Interviewer: How does an antibody grip a patch where exposed arginines sit close to acidic side chains and a few nonpolar ones? The target is a dihydrofolate reductase family protein from Micrococcales.

Target sequence: MAALVYVNNMSLDGFIEDPSGAPDFFPVDEEVFASHTELLEGASTFLYGRRLYEAMAVWETDPALAAQSAPMARFAAAWQAADKIVCSRTLTTVPTVRTRIEPCFDPAAVRELKAMADGPIIIGGADLAAQALDAGLVDECLLYIVPVH

Starting antibody Fv: VH: EVQLQESGPSLVKPSQTLSLTCSVTGDSVASGHWSWIRKFPGNKLEYMGYISRSGSTKYHPSLKSRISITRDTSKNQYYLQLNSVTTEDTATYYCASAGGEVWGAGTTVTVSS VL: DIVLTQSPATLSVTPGDSVSLSCRASQSVYDDLHWYQQKSHESPRLLIKYATRLMSGIPSRFSGSGSGTDFTLSINSVETEDFGMYFCQQDDGFPLTFGGGTKLEIK

Structure prediction before any mutation:
Amino acid sequence: MAALVYVNNMSLDGFIEDPSGAPDFFPVDEEVFASHTELLEGASTFLYGRRLYEAMAVWETDPALAAQSAPMARFAAAWQAADKIVCSRTLTTVPTVRTRIEPCFDPAAVRELKAMADGPIIIGGADLAAQALDAGLVDECLLYIVPVH
Amino acid sequence: EVQLQESGPSLVKPSQTLSLTCSVTGDSVASGHWSWIRKFPGNKLEYMGYISRSGSTKYHPSLKSRISITRDTSKNQYYLQLNSVTTEDTATYYCASAGGEVWGAGTTVTVSS
Amino acid sequence: DIVLTQSPATLSVTPGDSVSLSCRASQSVYDDLHWYQQKSHESPRLLIKYATRLMSGIPSRFSGSGSGTDFTLSINSVETEDFGMYFCQQDDGFPLTFGGGTKLEIK
């Protein structure tokens, strides 16, 4: 049974919870970025809410982002290689491959995914993680803390 | 094209069970996520609950003790059962896709002795 | 429960007027707020999802703005077919909740 890993993506949330949307954290700490890349490379599936998915989809939809450096190209490749599940009741289309939409967080479906997956499942977003914690589905929590001034 | 159609009684007596059917065409009920919504006199809308593709359900907390949403994949239908109704359950009942893109026409149910 | 408060309750206008309808949430719903139209004897119709994204087939005179707790549906140059009820709905938290509605009526 695959591990469901909640990444408290303070670095990823920092990319997303900043209304500007700028990925301000990339060049600041290469070791944290490489650690995220290794995590993604090991994963079978990403489980996202809509807002986090849309923030991350640029890693496939914007080739100029990946072209900025070799580490960014590696991260983009890792992100693209995994299956993505987006929990959204109203999103109807997605611009990325290997991506499907589920209208809601469904504990039974996630248990089945854990049983069938051949690598860790990464869940992102505090709301989804709370639902997964309430259902007793989270196996690991990884905290990435980015120092801010 | 996905279409939804409600059917069931228009009049139910207090303390009885309200049973409604939603017939789904243009998609499999097993492939989608489906909800029930009701509109009270005075234009108040209430999201009652849903049934997921896996058959899991989630209900409005105020209804959890009386509501059941089920489905029958062989008939391509899903159902609302609301037990122990009172006059406060008088409303127009809609079935809808979980995202709200497709709605049935609605069926008005009056709870009256 | 997340409470959505719509104002005004009734808005009387002449065709050709431009109007704004307000929806305020009791806590942040980010951009997980949607707008529905319901005309007499019809089912609700999804107009806008995620506060700003116009659904296919909805006229461009409709637009949405806002995030967090304060949201606005705008209709630029109201047409006679636009009269009816308008509801906001959030899906950030369960139970999903609707606003009380704004009735748009002819003056």

Designer: At the start, the heavy chain (HC) meets the target from Glu102 to Asp106, while the light chain (LC) covers Arg50, Arg51, Glu54 and the loop from Ser88 to Leu91. All structures and binding effects here are computed and would need confirming by experiment. Numbering is sequential along each chain, and residues without HC or LC belong to the target. Each step is compared with the parent sequence, the best so far.

Interviewer: What does LC Y30E do?

Designer: Predicted binding is weaker. LC Tyr30 in CDR-L1 lies against Arg51, and with glutamate there is no reliable pose. An acid looks like a natural partner for arginine, but the ring's broad face may matter more.

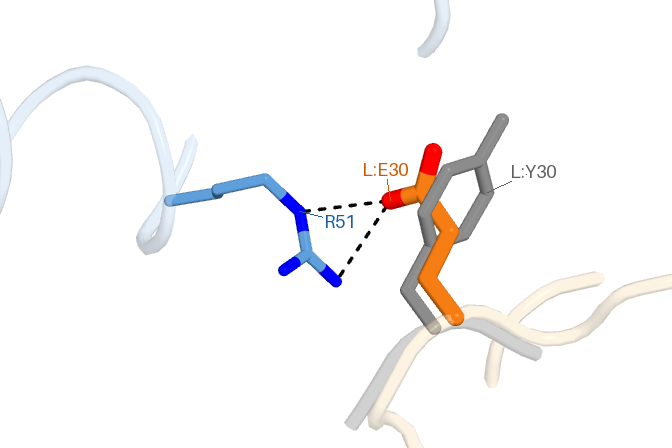
LC Y30E beside Arg51, with the old side chain gray, the new one orange and target residues blue. In every panel, a dashed line is a polar contact in that particular model; the text goes by what most predictions agree on, which may be fewer bonds.

Interviewer: And HC A98V, in CDR-H3?

Designer: It is predicted to be neutral, so the parent sequence stays. Alanine only grazes Arg89 and Pro103, while valine rests against Arg89. HC Ser52 gains contact with Pro103, but HC Lys58 comes near the like-charged Arg89, perhaps offsetting the gains.

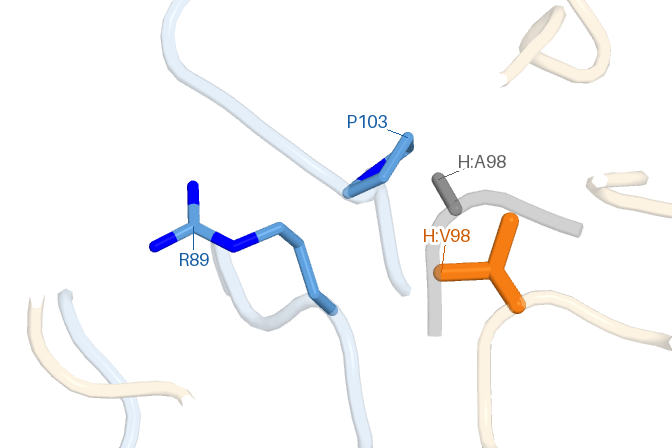
HC A98V with Arg89 and Pro103.

Interviewer: What about HC A98F + LC H34Y?

Designer: The predicted effect is positive, and this becomes the parent sequence. HC Phe98 reaches across Arg89, Pro103 and Cys104, and its backbone hydrogen-bonds to Arg89. LC Tyr34 keeps histidine's packing on Thr90 and adds a hydrogen bond, although LC Tyr50 loses some hold on that loop. The rings plausibly fill spare room, but their contributions cannot be separated.

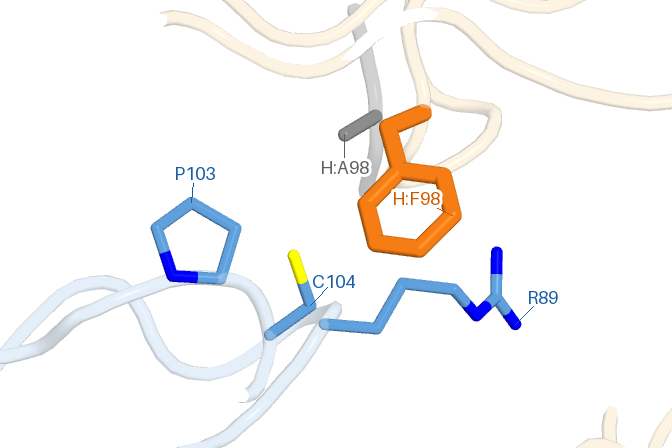
HC A98F with Arg89, Pro103 and Cys104.

Interviewer: How does LC D32Q + L96E fare?

Designer: It is strongly disfavored by the calculation. LC Asp32 forms a salt bridge with Arg50, and LC Leu96 in CDR-L3 leans on Arg89. The variant has no dependable pose. Removing a charge partner or making a nonpolar contact acidic could each be responsible.

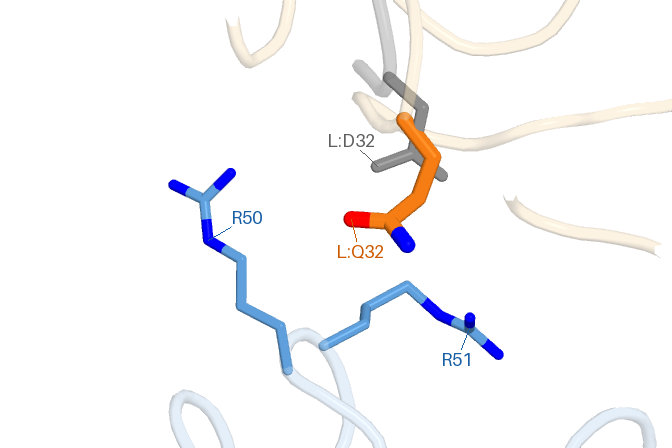
LC D32Q with Arg50 and Arg51.

Interviewer: And HC Y50L + LC Y50W?

Designer: Predicted binding is much weaker. HC Tyr50 covers Cys104, while LC Tyr50 packs against Arg50 and Leu91 and hydrogen-bonds to Ser88 and Thr90. Leucine lacks the flat ring, and tryptophan is bulkier and lacks the hydroxyl. Either may spoil the fit, and no convincing complex emerges.

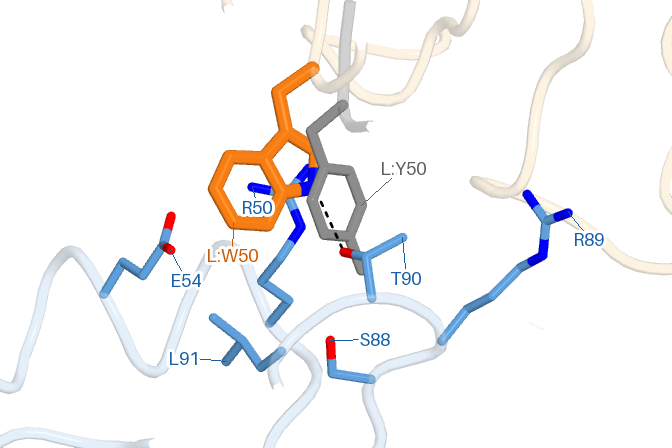
LC Y50W with Arg50, Glu54 and the loop from Ser88 to Leu91.

Interviewer: What happens with HC R53P?

Designer: It is predicted to be deleterious. HC Arg53 in CDR-H2 pairs with Glu102, whereas proline makes no lasting contact. The lost salt bridge is the likely cost, though proline may also strain the loop.

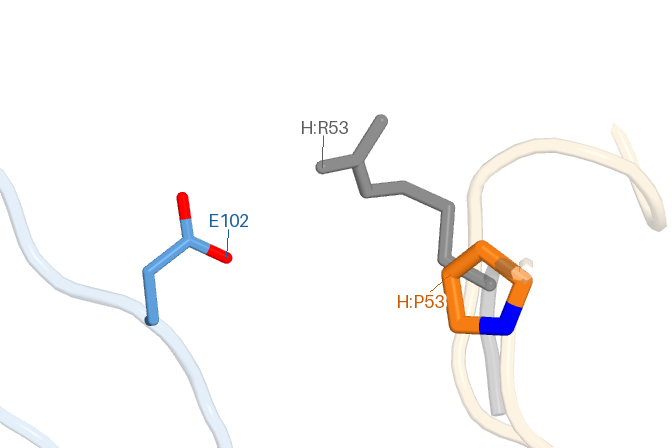
HC R53P with Glu102.

Interviewer: And HC H33Y + F98Q?

Designer: The pair is inferior by the score. HC Tyr33 in CDR-H1 keeps histidine's contact with Pro103 and adds packing and a hydrogen bond to Glu102. HC Gln98 bonds to the Leu91 backbone but gives up phenylalanine's contacts with Arg89, Pro103 and Cys104. The new polar contacts may not repay that lost packing.

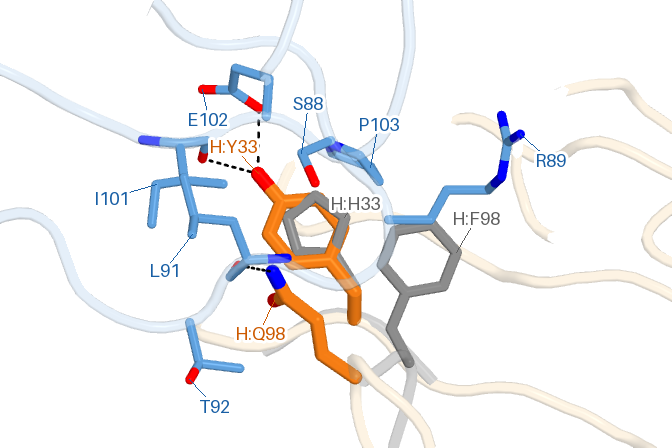
HC H33Y + F98Q, with the old binder laid onto the new pose, near target residues including Arg89, Leu91, Glu102 and Pro103.

Interviewer: What comes of LC Y34G + L96F?

Designer: The predicted effect is strongly negative. Glycine removes the side chain that packs and bonds with Thr90, and phenylalanine replaces the leucine against Arg89. A cavity, crowding or both could follow, but the pose is too uncertain to tell.

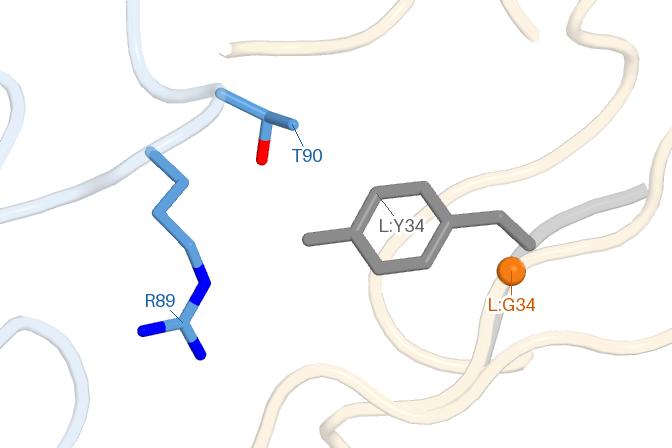
LC Y34G with Arg89 and Thr90.

Interviewer: And LC M55Q, in CDR-L2?

Designer: It is favored by the calculation and joins the parent sequence. Neither methionine nor glutamine touches the target consistently, so the contacts do not explain the gain.

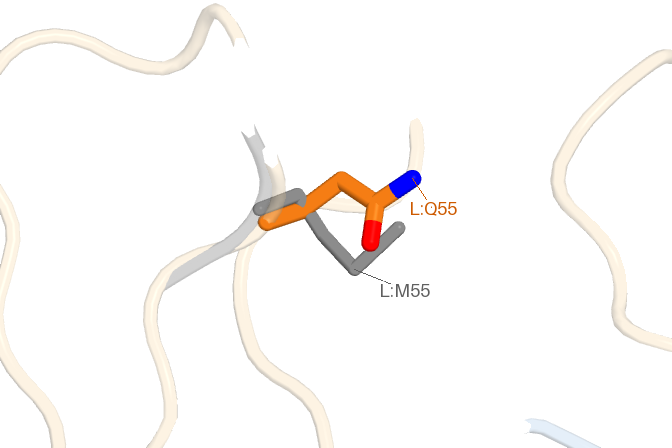
LC M55Q, with the old binder laid onto the new pose and no target residue close enough to draw.

Interviewer: How about LC Y34D + D92S?

Designer: Predicted binding is far weaker, with no trustworthy pose. Aspartate is much shorter than the tyrosine that meets Thr90, and may leave a charge poorly solvated. Serine cannot keep the salt bridge from LC Asp92 to Arg51. Either loss could matter.

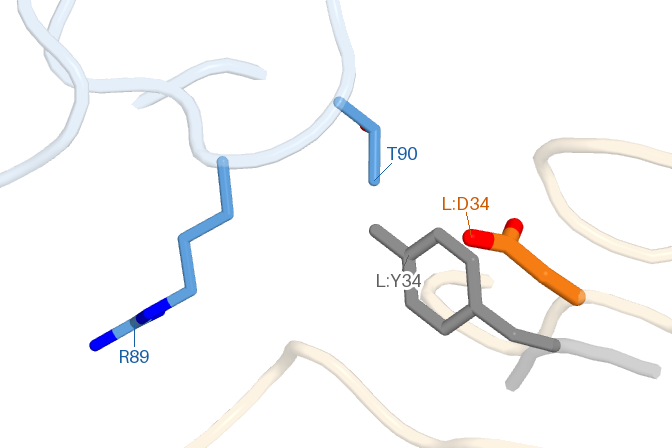
LC Y34D with Arg89 and Thr90.

Interviewer: And HC Y50F + G100L?

Designer: This is markedly inferior by the score. HC Phe50 only brushes Cys104, where tyrosine sits firmly, and HC Leu100 has as little contact with Arg89 as glycine does. New contacts from HC His33 to Cys104 and LC Tyr50 to Thr90 do not compensate. Looser packing or a disturbed CDR-H3 may be involved, since glycine permits backbone shapes that leucine resists.

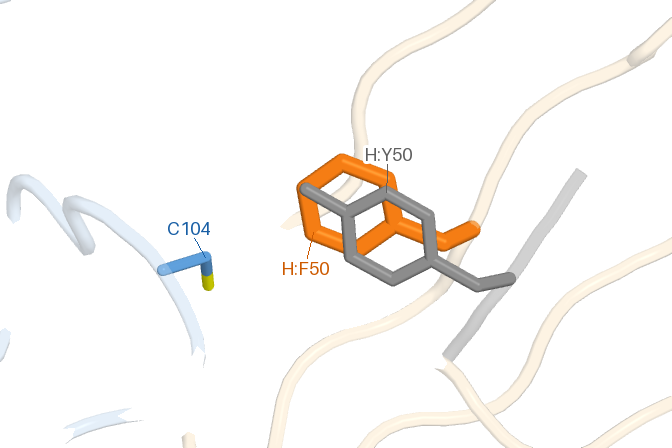
HC Y50F with Cys104.

Interviewer: What does HC R53G + LC Y30R do?

Designer: It is predicted to be highly deleterious. Glycine abandons the Glu102 salt bridge, and arginine puts positive charge where tyrosine lies on Arg51. No reliable pose remains. Both changes look electrostatically unfavorable, though neither is isolated.

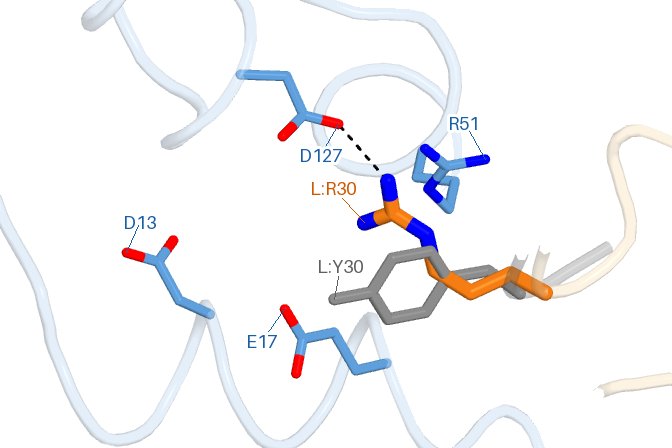
LC Y30R with Asp13, Glu17, Arg51 and Asp127.

Interviewer: And LC Y50R?

Designer: The calculation strongly disfavors it, and the pose is unresolved. The tyrosine in CDR-L2 packs against Arg50 and Leu91 and bonds to Ser88. Arginine loses that ring and hydroxyl and may repel Arg50. Together with the tryptophan variant, this suggests a close fit for tyrosine.

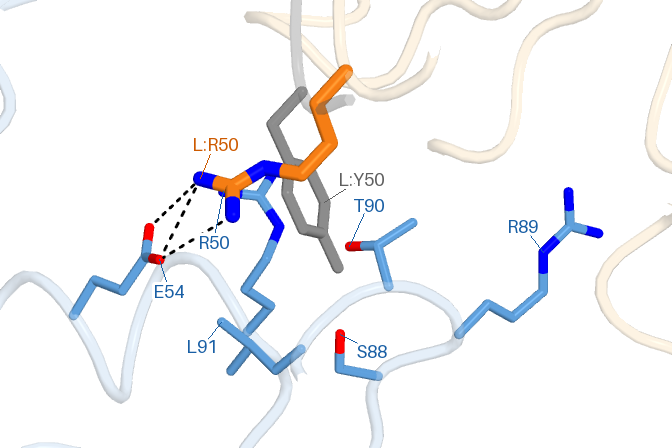
LC Y50R with Arg50, Glu54 and the loop from Ser88 to Leu91.

Interviewer: What about HC G100I + LC D31G?

Designer: Predicted binding is much weaker, without a credible pose. LC Gly31 loses aspartate's salt bridge to Arg50, while isoleucine adds bulk where HC Gly100 just skims Arg89. As with leucine, CDR-H3 may resist a large side chain there, but both come with another mutation.

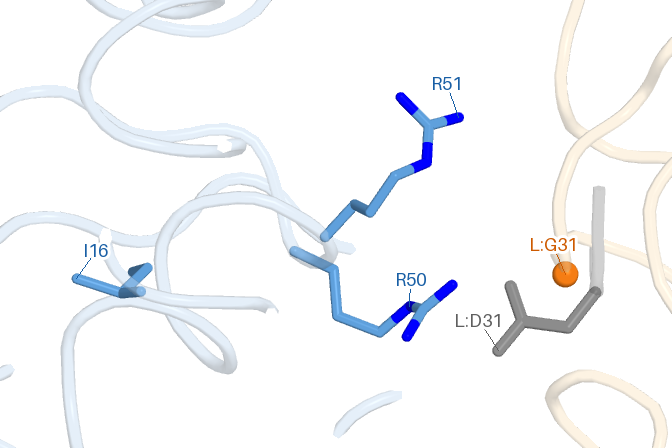
LC D31G with Ile16, Arg50 and Arg51.

Interviewer: And HC G99N + LC K49H?

Designer: The pair is predicted to be beneficial and is carried forward. HC Asn99 packs against Thr90, in place of glycine's backbone hydrogen bond to Arg89. In the framework, LC His49 keeps lysine's packing and hydrogen-bonds to Thr90 itself, where lysine bonds to its backbone. LC Tyr34 loses its own bond to Thr90. A snugger enclosure of the threonine may explain the gain, but neither mutation can be credited alone.

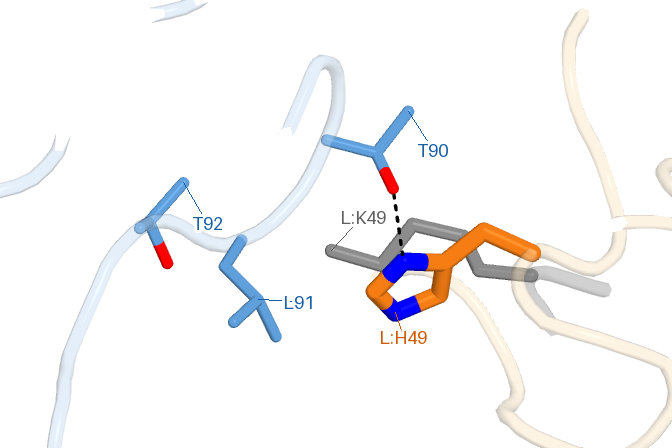
LC K49H with Thr90, Leu91 and Thr92.

Interviewer: How does LC R53D fare?

Designer: Its predicted effect is strongly negative. LC Arg53 in CDR-L2 sits near the like-charged Arg50 but forms a salt bridge with Glu54. Aspartate holds neither, and LC His49 loses Thr90, despite new CDR-L1 contacts with Asp18 and Pro19. The Glu54 pairing seems to outweigh any repulsion from Arg50.

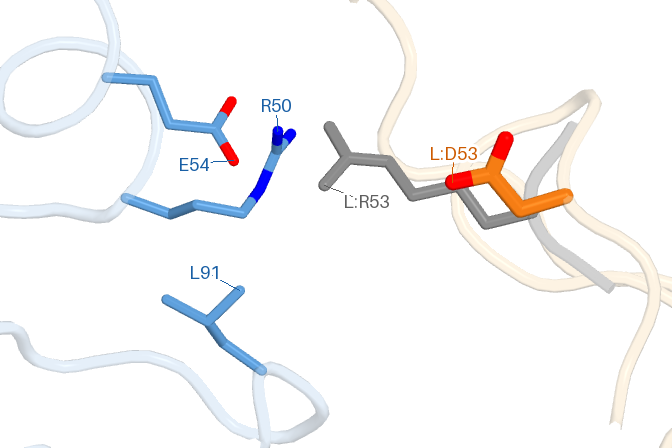
LC R53D with Arg50, Glu54 and Leu91.

Interviewer: Which design is best overall?

Designer: The one with HC A98F + G99N and LC H34Y + K49H + M55Q. Its predicted binding is far stronger than at the start, and its interface is modelled with confidence.

Final sequence: VH: EVQLQESGPSLVKPSQTLSLTCSVTGDSVASGHWSWIRKFPGNKLEYMGYISRSGSTKYHPSLKSRISITRDTSKNQYYLQLNSVTTEDTATYYCASFNGEVWGAGTTVTVSS VL: DIVLTQSPATLSVTPGDSVSLSCRASQSVYDDLYWYQQKSHESPRLLIHYATRLQSGIPSRFSGSGSGTDFTLSINSVETEDFGMYFCQQDDGFPLTFGGGTKLEIK

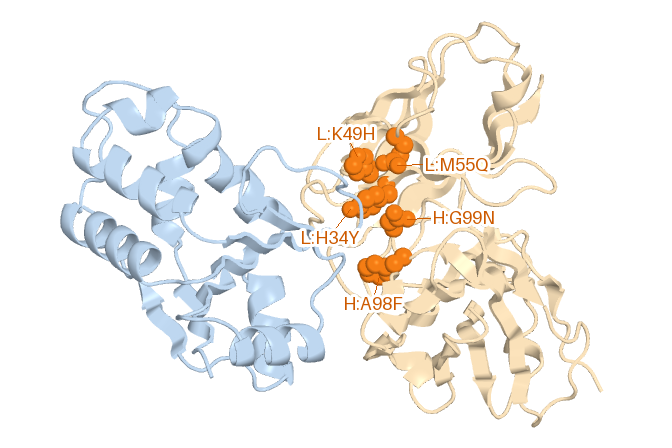
The final complex, with the target pale blue, the binder pale orange and side chains that differ from the start as orange spheres.

Interviewer: So what does this target want from a binder?

Designer: The predictions favor close packing surrounded by matched charges. HC Phe98 spans Arg89, Pro103 and Cys104, helped by HC His33, HC Tyr50 and LC Leu96. Thr90 is enclosed by side chains that are polar yet able to pack: LC Tyr34, LC His49 and HC Asn99. Tyrosines at LC 30 and LC 50 lie against Arg51 and Arg50.

LC aspartates 31, 32, 91 and 92 meet the target's arginines, while arginines at HC 53 and LC 53 meet Glu102 and Glu54. HC serines 52, 54 and 56 bond to Asp106, though no step tests them. Glutamine is favored at LC 55 without any steady contact.

The predictions argue against breaking those salt bridges or trading the contacting tyrosines for charged residues, even an acid beside an arginine. Bulk at HC 100 and replacing LC Leu96 also look risky, though that evidence comes only from paired mutations.